Client: My target is an SCP2 domain-containing protein from Chytridiomycetes: MSVDVAGFQSSAVFSEIKAGIDAADQAKKDAIAKKAKAVFQFDVKNSSGTVQTWTLNLKNDVGVAPAAPASKPDIVISISDKDFVDLAAGKLNGQKAFMGGKLKIKGNMMLATKLDAILKDLKPKSKL

This is my starting minibinder, 63 residues long: SLMEKFEKKIEKLAKSGKPGSPLVFLIALIAYSIILQNRENGNEEETEKLLEKFIDVLDEWLD

Co-folded model of the target and the binder:
Amino acid sequence: MSVDVAGFQSSAVFSEIKAGIDAADQAKKDAIAKKAKAVFQFDVKNSSGTVQTWTLNLKNDVGVAPAAPASKPDIVISISDKDFVDLAAGKLNGQKAFMGGKLKIKGNMMLATKLDAILKDLKPKSKL
Amino acid sequence: SLMEKFEKKIEKLAKSGKPGSPLVFLIALIAYSIILQNRENGNEEETEKLLEKFIDVLDEWLD
């Protein structure tokens, strides 16, 4: 299913993430979910003032959806559409966005202790 | 500073074009947001511990 939402440049980033998840081995997805056991919500605001939510589920149904989670998310990140795309392109200093109130985070900050393990599991396998 | 070093690693990640980089970027953005919140809250020791940890992880990814 598409995660593309008209009026949001962030759609491209979430679509690429969904494509990568859909292509990944189920065993790899299961391993990530066992370590994360977390649901991440992203509230993205476009230039018209419309807020769109995407959810990254790394708990029980590994995937991306262009909607709020069915249960309470572990972390909610709020960001403008432009800032998200600029960060994803390496064109924006995130500290500046944070100080301006355009990048906000709420939820279980203790998840930081699990995120490094998740990133290590996402490392491409080296050649044989 | 450690914060500047981490931010440069995120920039490299975002520009890398490596397979799987969009998901890795999203996870790194969550980590970055937590680090920034800890700094805002004055938790300097926790901020530095997280920065060191994630700099090492991103270096492994980018290698």

How does it sit?

Consultant: All the structures and binding outcomes here are predicted, and none is measured. The binder's second helix lies along a hydrophobic groove lined by target Phe40, Phe42, Phe84 and Leu115. Its first helix passes target Gly90, and its third covers the stretch from target Ala112 to Pro124.

Client: True or false: changing binder phenylalanine 25 to tryptophan weakens binding.

Consultant: False, binding is predicted to strengthen. Both rings meet target Phe84, Leu87 and Ala88 from the second helix, but the larger may fill the space better. Binder Glu7 also gains hydrogen bonds to the backbone of target Gly94 and Gln95. This becomes the best design so far, and each mutant builds on whichever design holds that place.

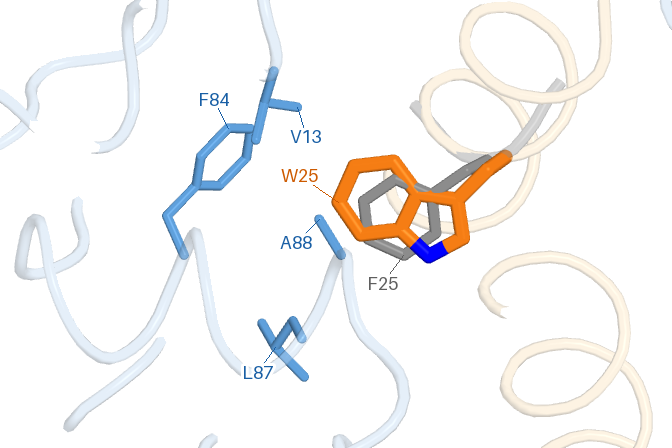
Phenylalanine 25 to tryptophan beside target Phe84, Leu87 and Ala88, with the old side chain gray, the new orange and target residues blue. In every panel, a dashed line is a polar contact in that particular model; a bond that most other predictions lack is treated as absent in the text.

Client: Is binding preserved, improved or reduced by leucine 36 to alanine with tryptophan 61 to glutamine?

Consultant: Reduced, in the prediction. Ala36 keeps target Phe98 but loses Gln95. Near the binder's end, Trp61 covers target Leu122, Lys123 and Pro124, whereas glutamine reaches only Lys123. Both substitutions remove nonpolar surface, so either could be responsible.

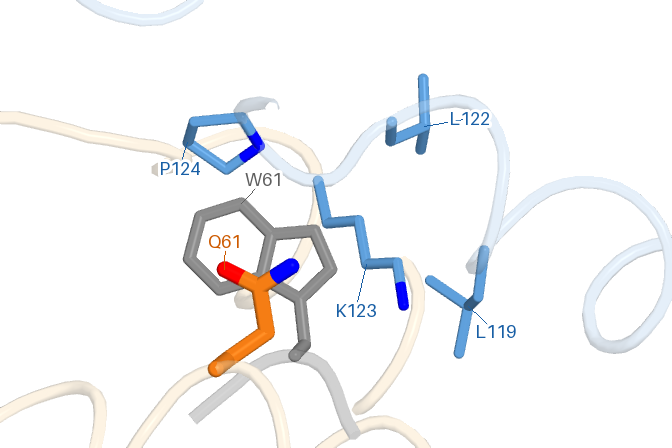
Tryptophan 61 to glutamine, with target Leu122, Lys123 and Pro124.

Client: Could serine 33 to arginine with lysine 53 to tyrosine cost the binder some grip?

Consultant: Yes, the modelled grip loosens sharply. Arg33 adds target Phe98 to serine's contact with Ile105, but binder Gln37 loses both, suggesting that the long, charged side chain crowds this nonpolar patch. Tyr53 lies against target Asp116 and Lys120, though without lysine's positive charge to complement the aspartate.

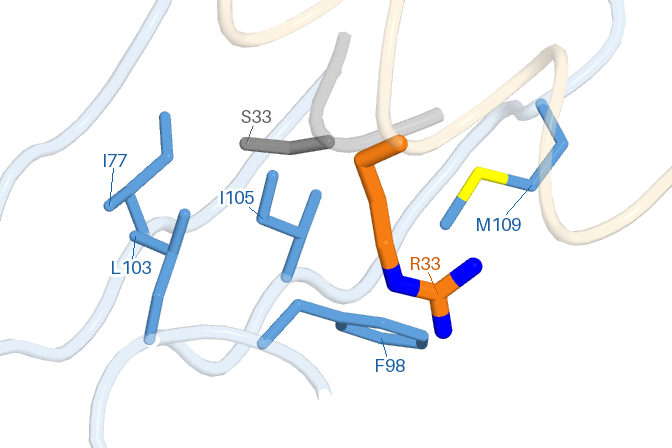
Serine 33 to arginine, with target Phe98 and Ile105.

Client: With isoleucine 30 to alanine and arginine 39 to methionine, would the complex be more or less stable?

Consultant: Much less stable, as computed. Ile30 reaches into the groove to target Phe40, Phe42, Ile77 and Leu115. Alanine retains only Phe40, probably leaving a cavity. Met39 rests against target Gln95, which arginine only grazes.

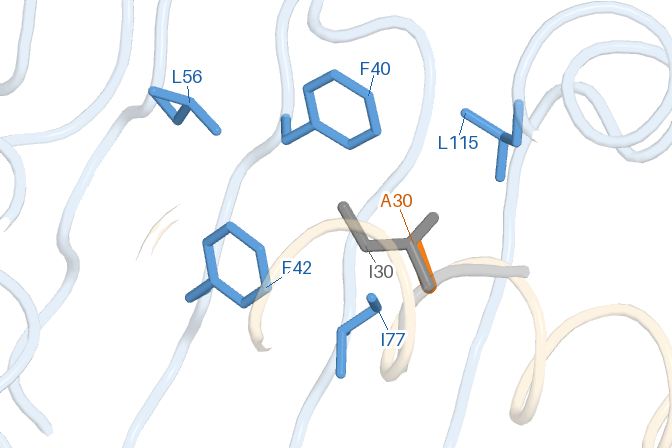
Isoleucine 30 to alanine, with target Phe40, Phe42, Ile77 and Leu115.

Client: True or false: leucine 29 to tyrosine with glutamate 60 to lysine makes a weaker binder.

Consultant: True, it is predicted to be far weaker. Tyr29 keeps leucine's contact with target Leu87 and hydrogen-bonds to the Leu92 backbone, but binder Glu7 loses its bonds to the target backbone nearby, perhaps displaced by the ring. Lys60 makes no lasting contact and may be repelled by target Lys123, which glutamate brushes.

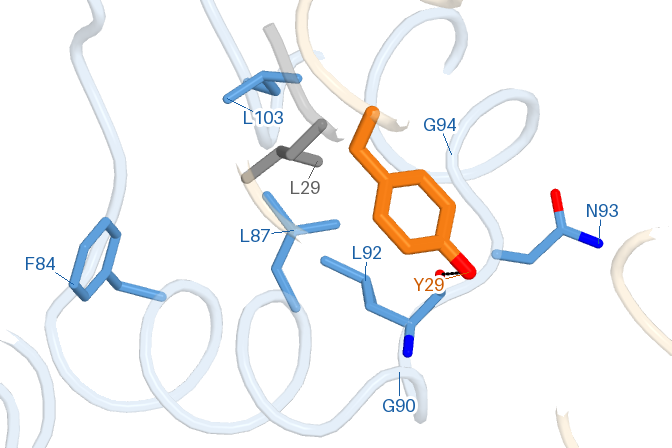
Leucine 29 to tyrosine, with target Leu87, Leu92 and Gly94.

Client: Does alanine 14 to lysine with isoleucine 30 to leucine preserve, improve or reduce binding?

Consultant: It greatly reduces predicted binding. Leu30 keeps target Phe40, Phe42 and Ile77 but loses Leu115, so the groove may need isoleucine's particular branching. However, Lys14 could also be at fault: it adds bulk and charge to the first helix while, like alanine, only skimming target Leu87 and Ala88.

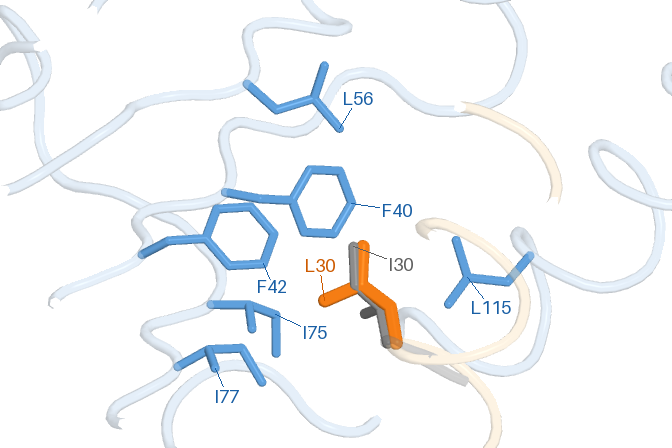
Isoleucine 30 to leucine, with target Phe40, Phe42, Ile77 and Leu115.

Client: Might leucine 29 to glycine with alanine 31 to valine loosen the grip?

Consultant: Yes, considerably, in the model. Gly29 all but loses target Leu87, while Val31 makes firmer contact with target Leu115 than alanine does. Both new residues favor helices less than those they replace, which may unsettle the central helix.

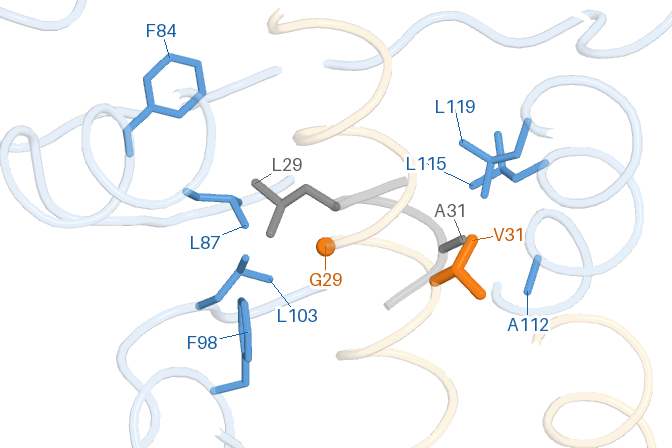
Leucine 29 to glycine and alanine 31 to valine, with target Leu87 and Leu115.

Client: Would tryptophan 25 to phenylalanine with glutamate 60 to methionine leave the complex more or less stable?

Consultant: Less stable, by prediction. Phe25 loses target Phe84, and binder Glu7 loses its bonds to the target backbone, while Met60 picks up target Lys120. That fits the first mutant's preference for tryptophan, although methionine may contribute.

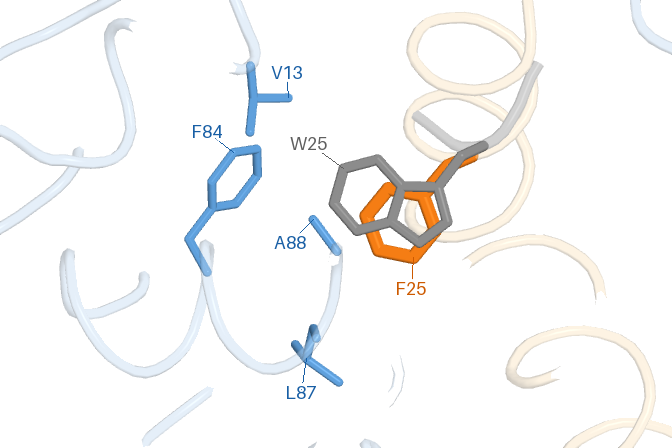
Tryptophan 25 to phenylalanine, with target Phe84, Leu87 and Ala88.

Client: True or false: phenylalanine 54 to tryptophan with glutamate 60 to glutamine weakens binding.

Consultant: False, the prediction is stronger binding. In the third helix, Trp54 keeps target Leu115, Asp116 and Leu119 and adds a hydrogen bond to the Ala112 backbone, which phenylalanine's ring cannot donate. Gln60 bonds through its backbone to target Lys123, and binder Lys53 gains a salt bridge with target Asp116. The credit can't be divided, and both substitutions enter the best design so far.

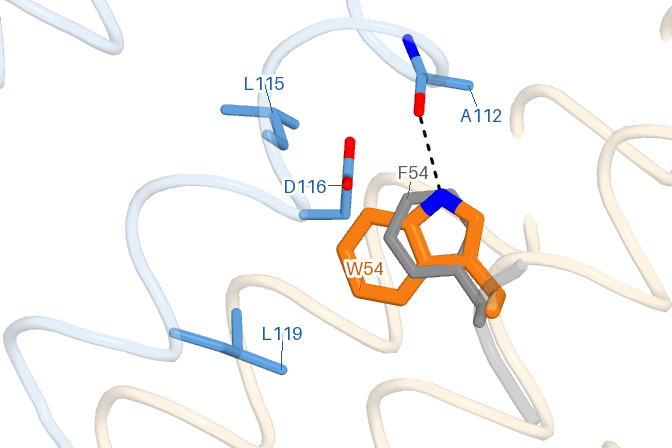
Phenylalanine 54 to tryptophan, with target Ala112, Leu115, Asp116 and Leu119.

Client: Is binding preserved, improved or reduced after methionine 3 to glutamine and glutamate 7 to leucine?

Consultant: Greatly reduced, the model says. Gln3 gains a hydrogen bond to target Gln95, which methionine hardly reaches. Leu7 touches target Gly94 but cannot make glutamate's hydrogen bonds to the backbone there, a plausible cause of the drop.

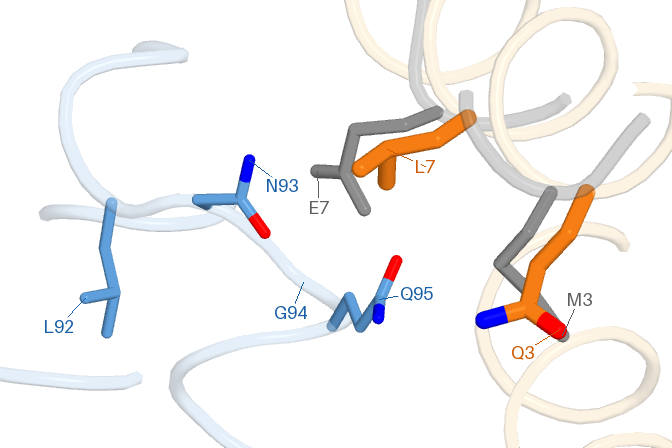
Glutamate 7 to leucine and methionine 3 to glutamine, with target Asn93, Gly94 and Gln95.

Client: Could glutamate 4 to asparagine with proline 22 to lysine cost some grip?

Consultant: No, the predicted grip tightens. At the start of the second helix, Lys22 keeps proline's contacts with target Glu16 and Ile17, adds Val13 and hydrogen-bonds to the Ala88 backbone. Its long chain suits nonpolar neighbors while carrying a polar tip. Asn4 just grazes target Gln95, where glutamate has no lasting contact. Lysine seems the likelier contributor, but both pass together into the best design so far.

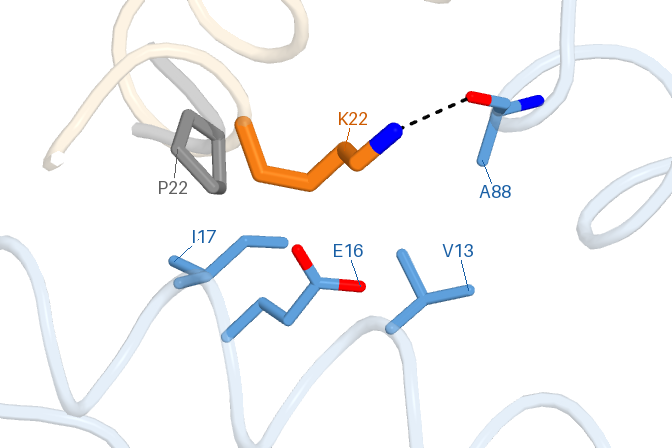
Proline 22 to lysine, with target Val13, Glu16, Ile17 and Ala88.

Client: If leucine 29 to phenylalanine and valine 57 to aspartate went in, would the complex be more or less stable?

Consultant: It is expected to be far less stable. Val57 sits against target Asp116 and Leu119; aspartate gives up that packing and brings a negative charge near Asp116, probably causing repulsion. Phe29 adds target Leu87 to the Leu103 contact that leucine now makes.

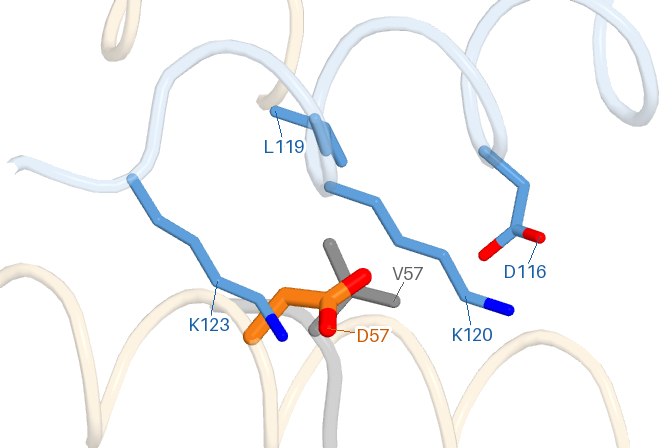
Valine 57 to aspartate, with target Asp116 and Leu119.

Client: True or false: glutamate 7 to asparagine with leucine 29 to phenylalanine gives a weaker binder.

Consultant: True, as modelled. The shorter Asn7 keeps the hydrogen bond to target Gly94's backbone but loses the one to Gln95. Phe29 again touches target Leu87 and Leu103, so its extra contact brings no evident benefit.

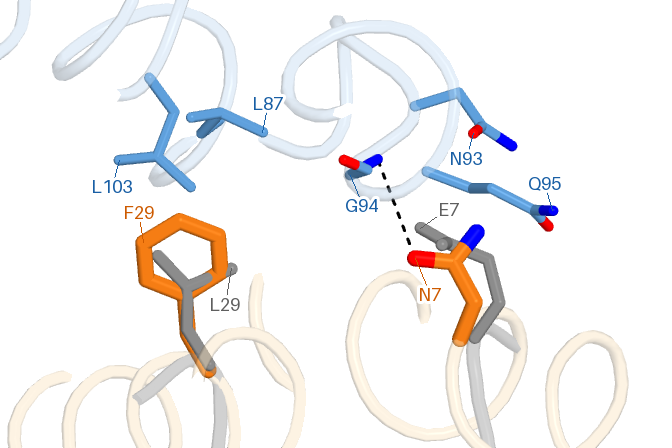
Glutamate 7 to asparagine and leucine 29 to phenylalanine, with target Leu87, Gly94, Gln95 and Leu103.

Client: Does glutamate 7 to asparagine with tryptophan 54 to phenylalanine preserve, improve or reduce binding?

Consultant: Predicted binding is roughly preserved, and the best design so far stands. Asn7 hydrogen-bonds to target Asn93 and the Gln95 backbone. Phe54 loses the bond to target Ala112 but keeps the packing, so that bond looks dispensable. Asparagine appears tolerable, which casts suspicion on Phe29 in the previous mutant.

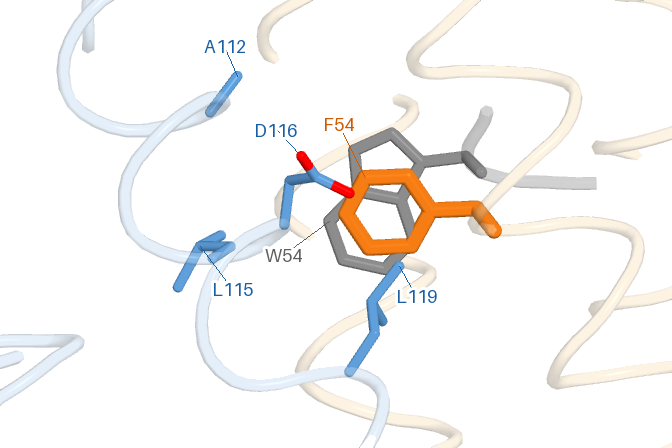
Tryptophan 54 to phenylalanine, with target Ala112, Leu115, Asp116 and Leu119.

Client: Could asparagine 38 to tyrosine with valine 57 to aspartate loosen the hold?

Consultant: Yes, the computed hold is much looser. Tyr38 retains asparagine's hydrogen bond to the backbone of target Met109 and adds packing there. Asp57 touches target Leu119 and Lys120 but again sits near Asp116. Both mutants carrying it fall steeply, pointing to charge repulsion, though neither isolates it.

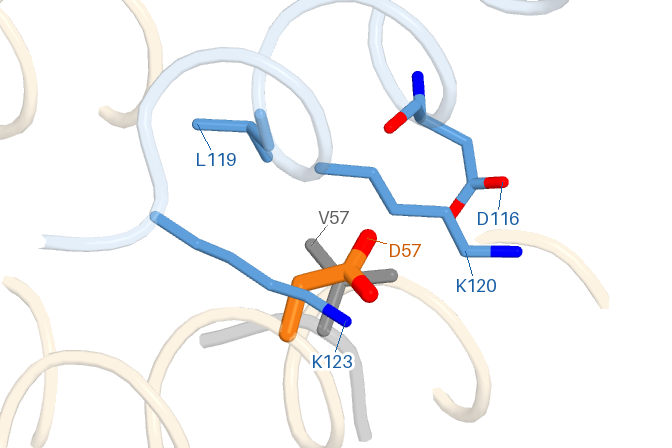
Valine 57 to aspartate, with target Asp116, Leu119 and Lys120.

Client: Would glutamate 11 to leucine with valine 24 to leucine make the complex more or less stable?

Consultant: Far less stable, in the prediction. Val24 touches target Leu119 and Leu122; leucine keeps only Leu119, and binder Trp61 also loses Leu122, suggesting a poorer fit. Leu11 settles against target Gly90, which glutamate only brushes. These modest shifts don't fully explain so large a drop.

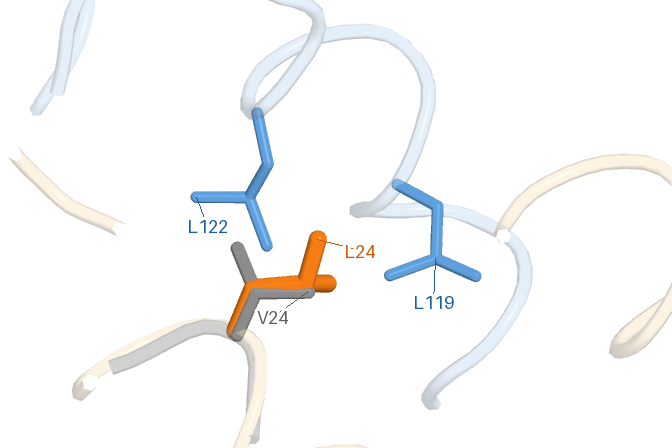
Valine 24 to leucine, with target Leu119 and Leu122.

Client: Which design is best overall?

Consultant: The one carrying Asn4, Lys22, Trp25, Trp54 and Gln60. It is predicted to bind far better than the start, with a confidently modelled interface: SLMNKFEKKIEKLAKSGKPGSKLVWLIALIAYSIILQNRENGNEEETEKLLEKWIDVLDQWLD

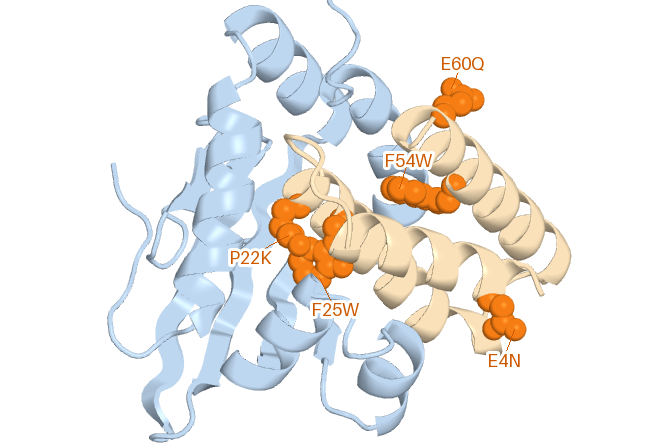
The final complex, with the target pale blue, the binder pale orange and side chains that differ from the start as orange spheres.

Client: What does this target want from a binder?

Consultant: The predictions favor a closely fitted hydrophobic second helix: Trp25 against target Phe84, Ile30 in the groove, and Val24 and Leu29 at their present sizes. In the third helix, they favor an aromatic residue at 54, a nonpolar one at 57, Trp61 over target Leu122, and Lys53 paired with target Asp116. At the edges, they favor Lys22 reaching target Ala88 and a hydrogen-bonding side chain at 7.

Most evidence comes from paired substitutions, but the predictions argue against negative charge near target Asp116, shrinking or reshaping binder Ile30, an aromatic ring or glycine at 29, and arginine at 33.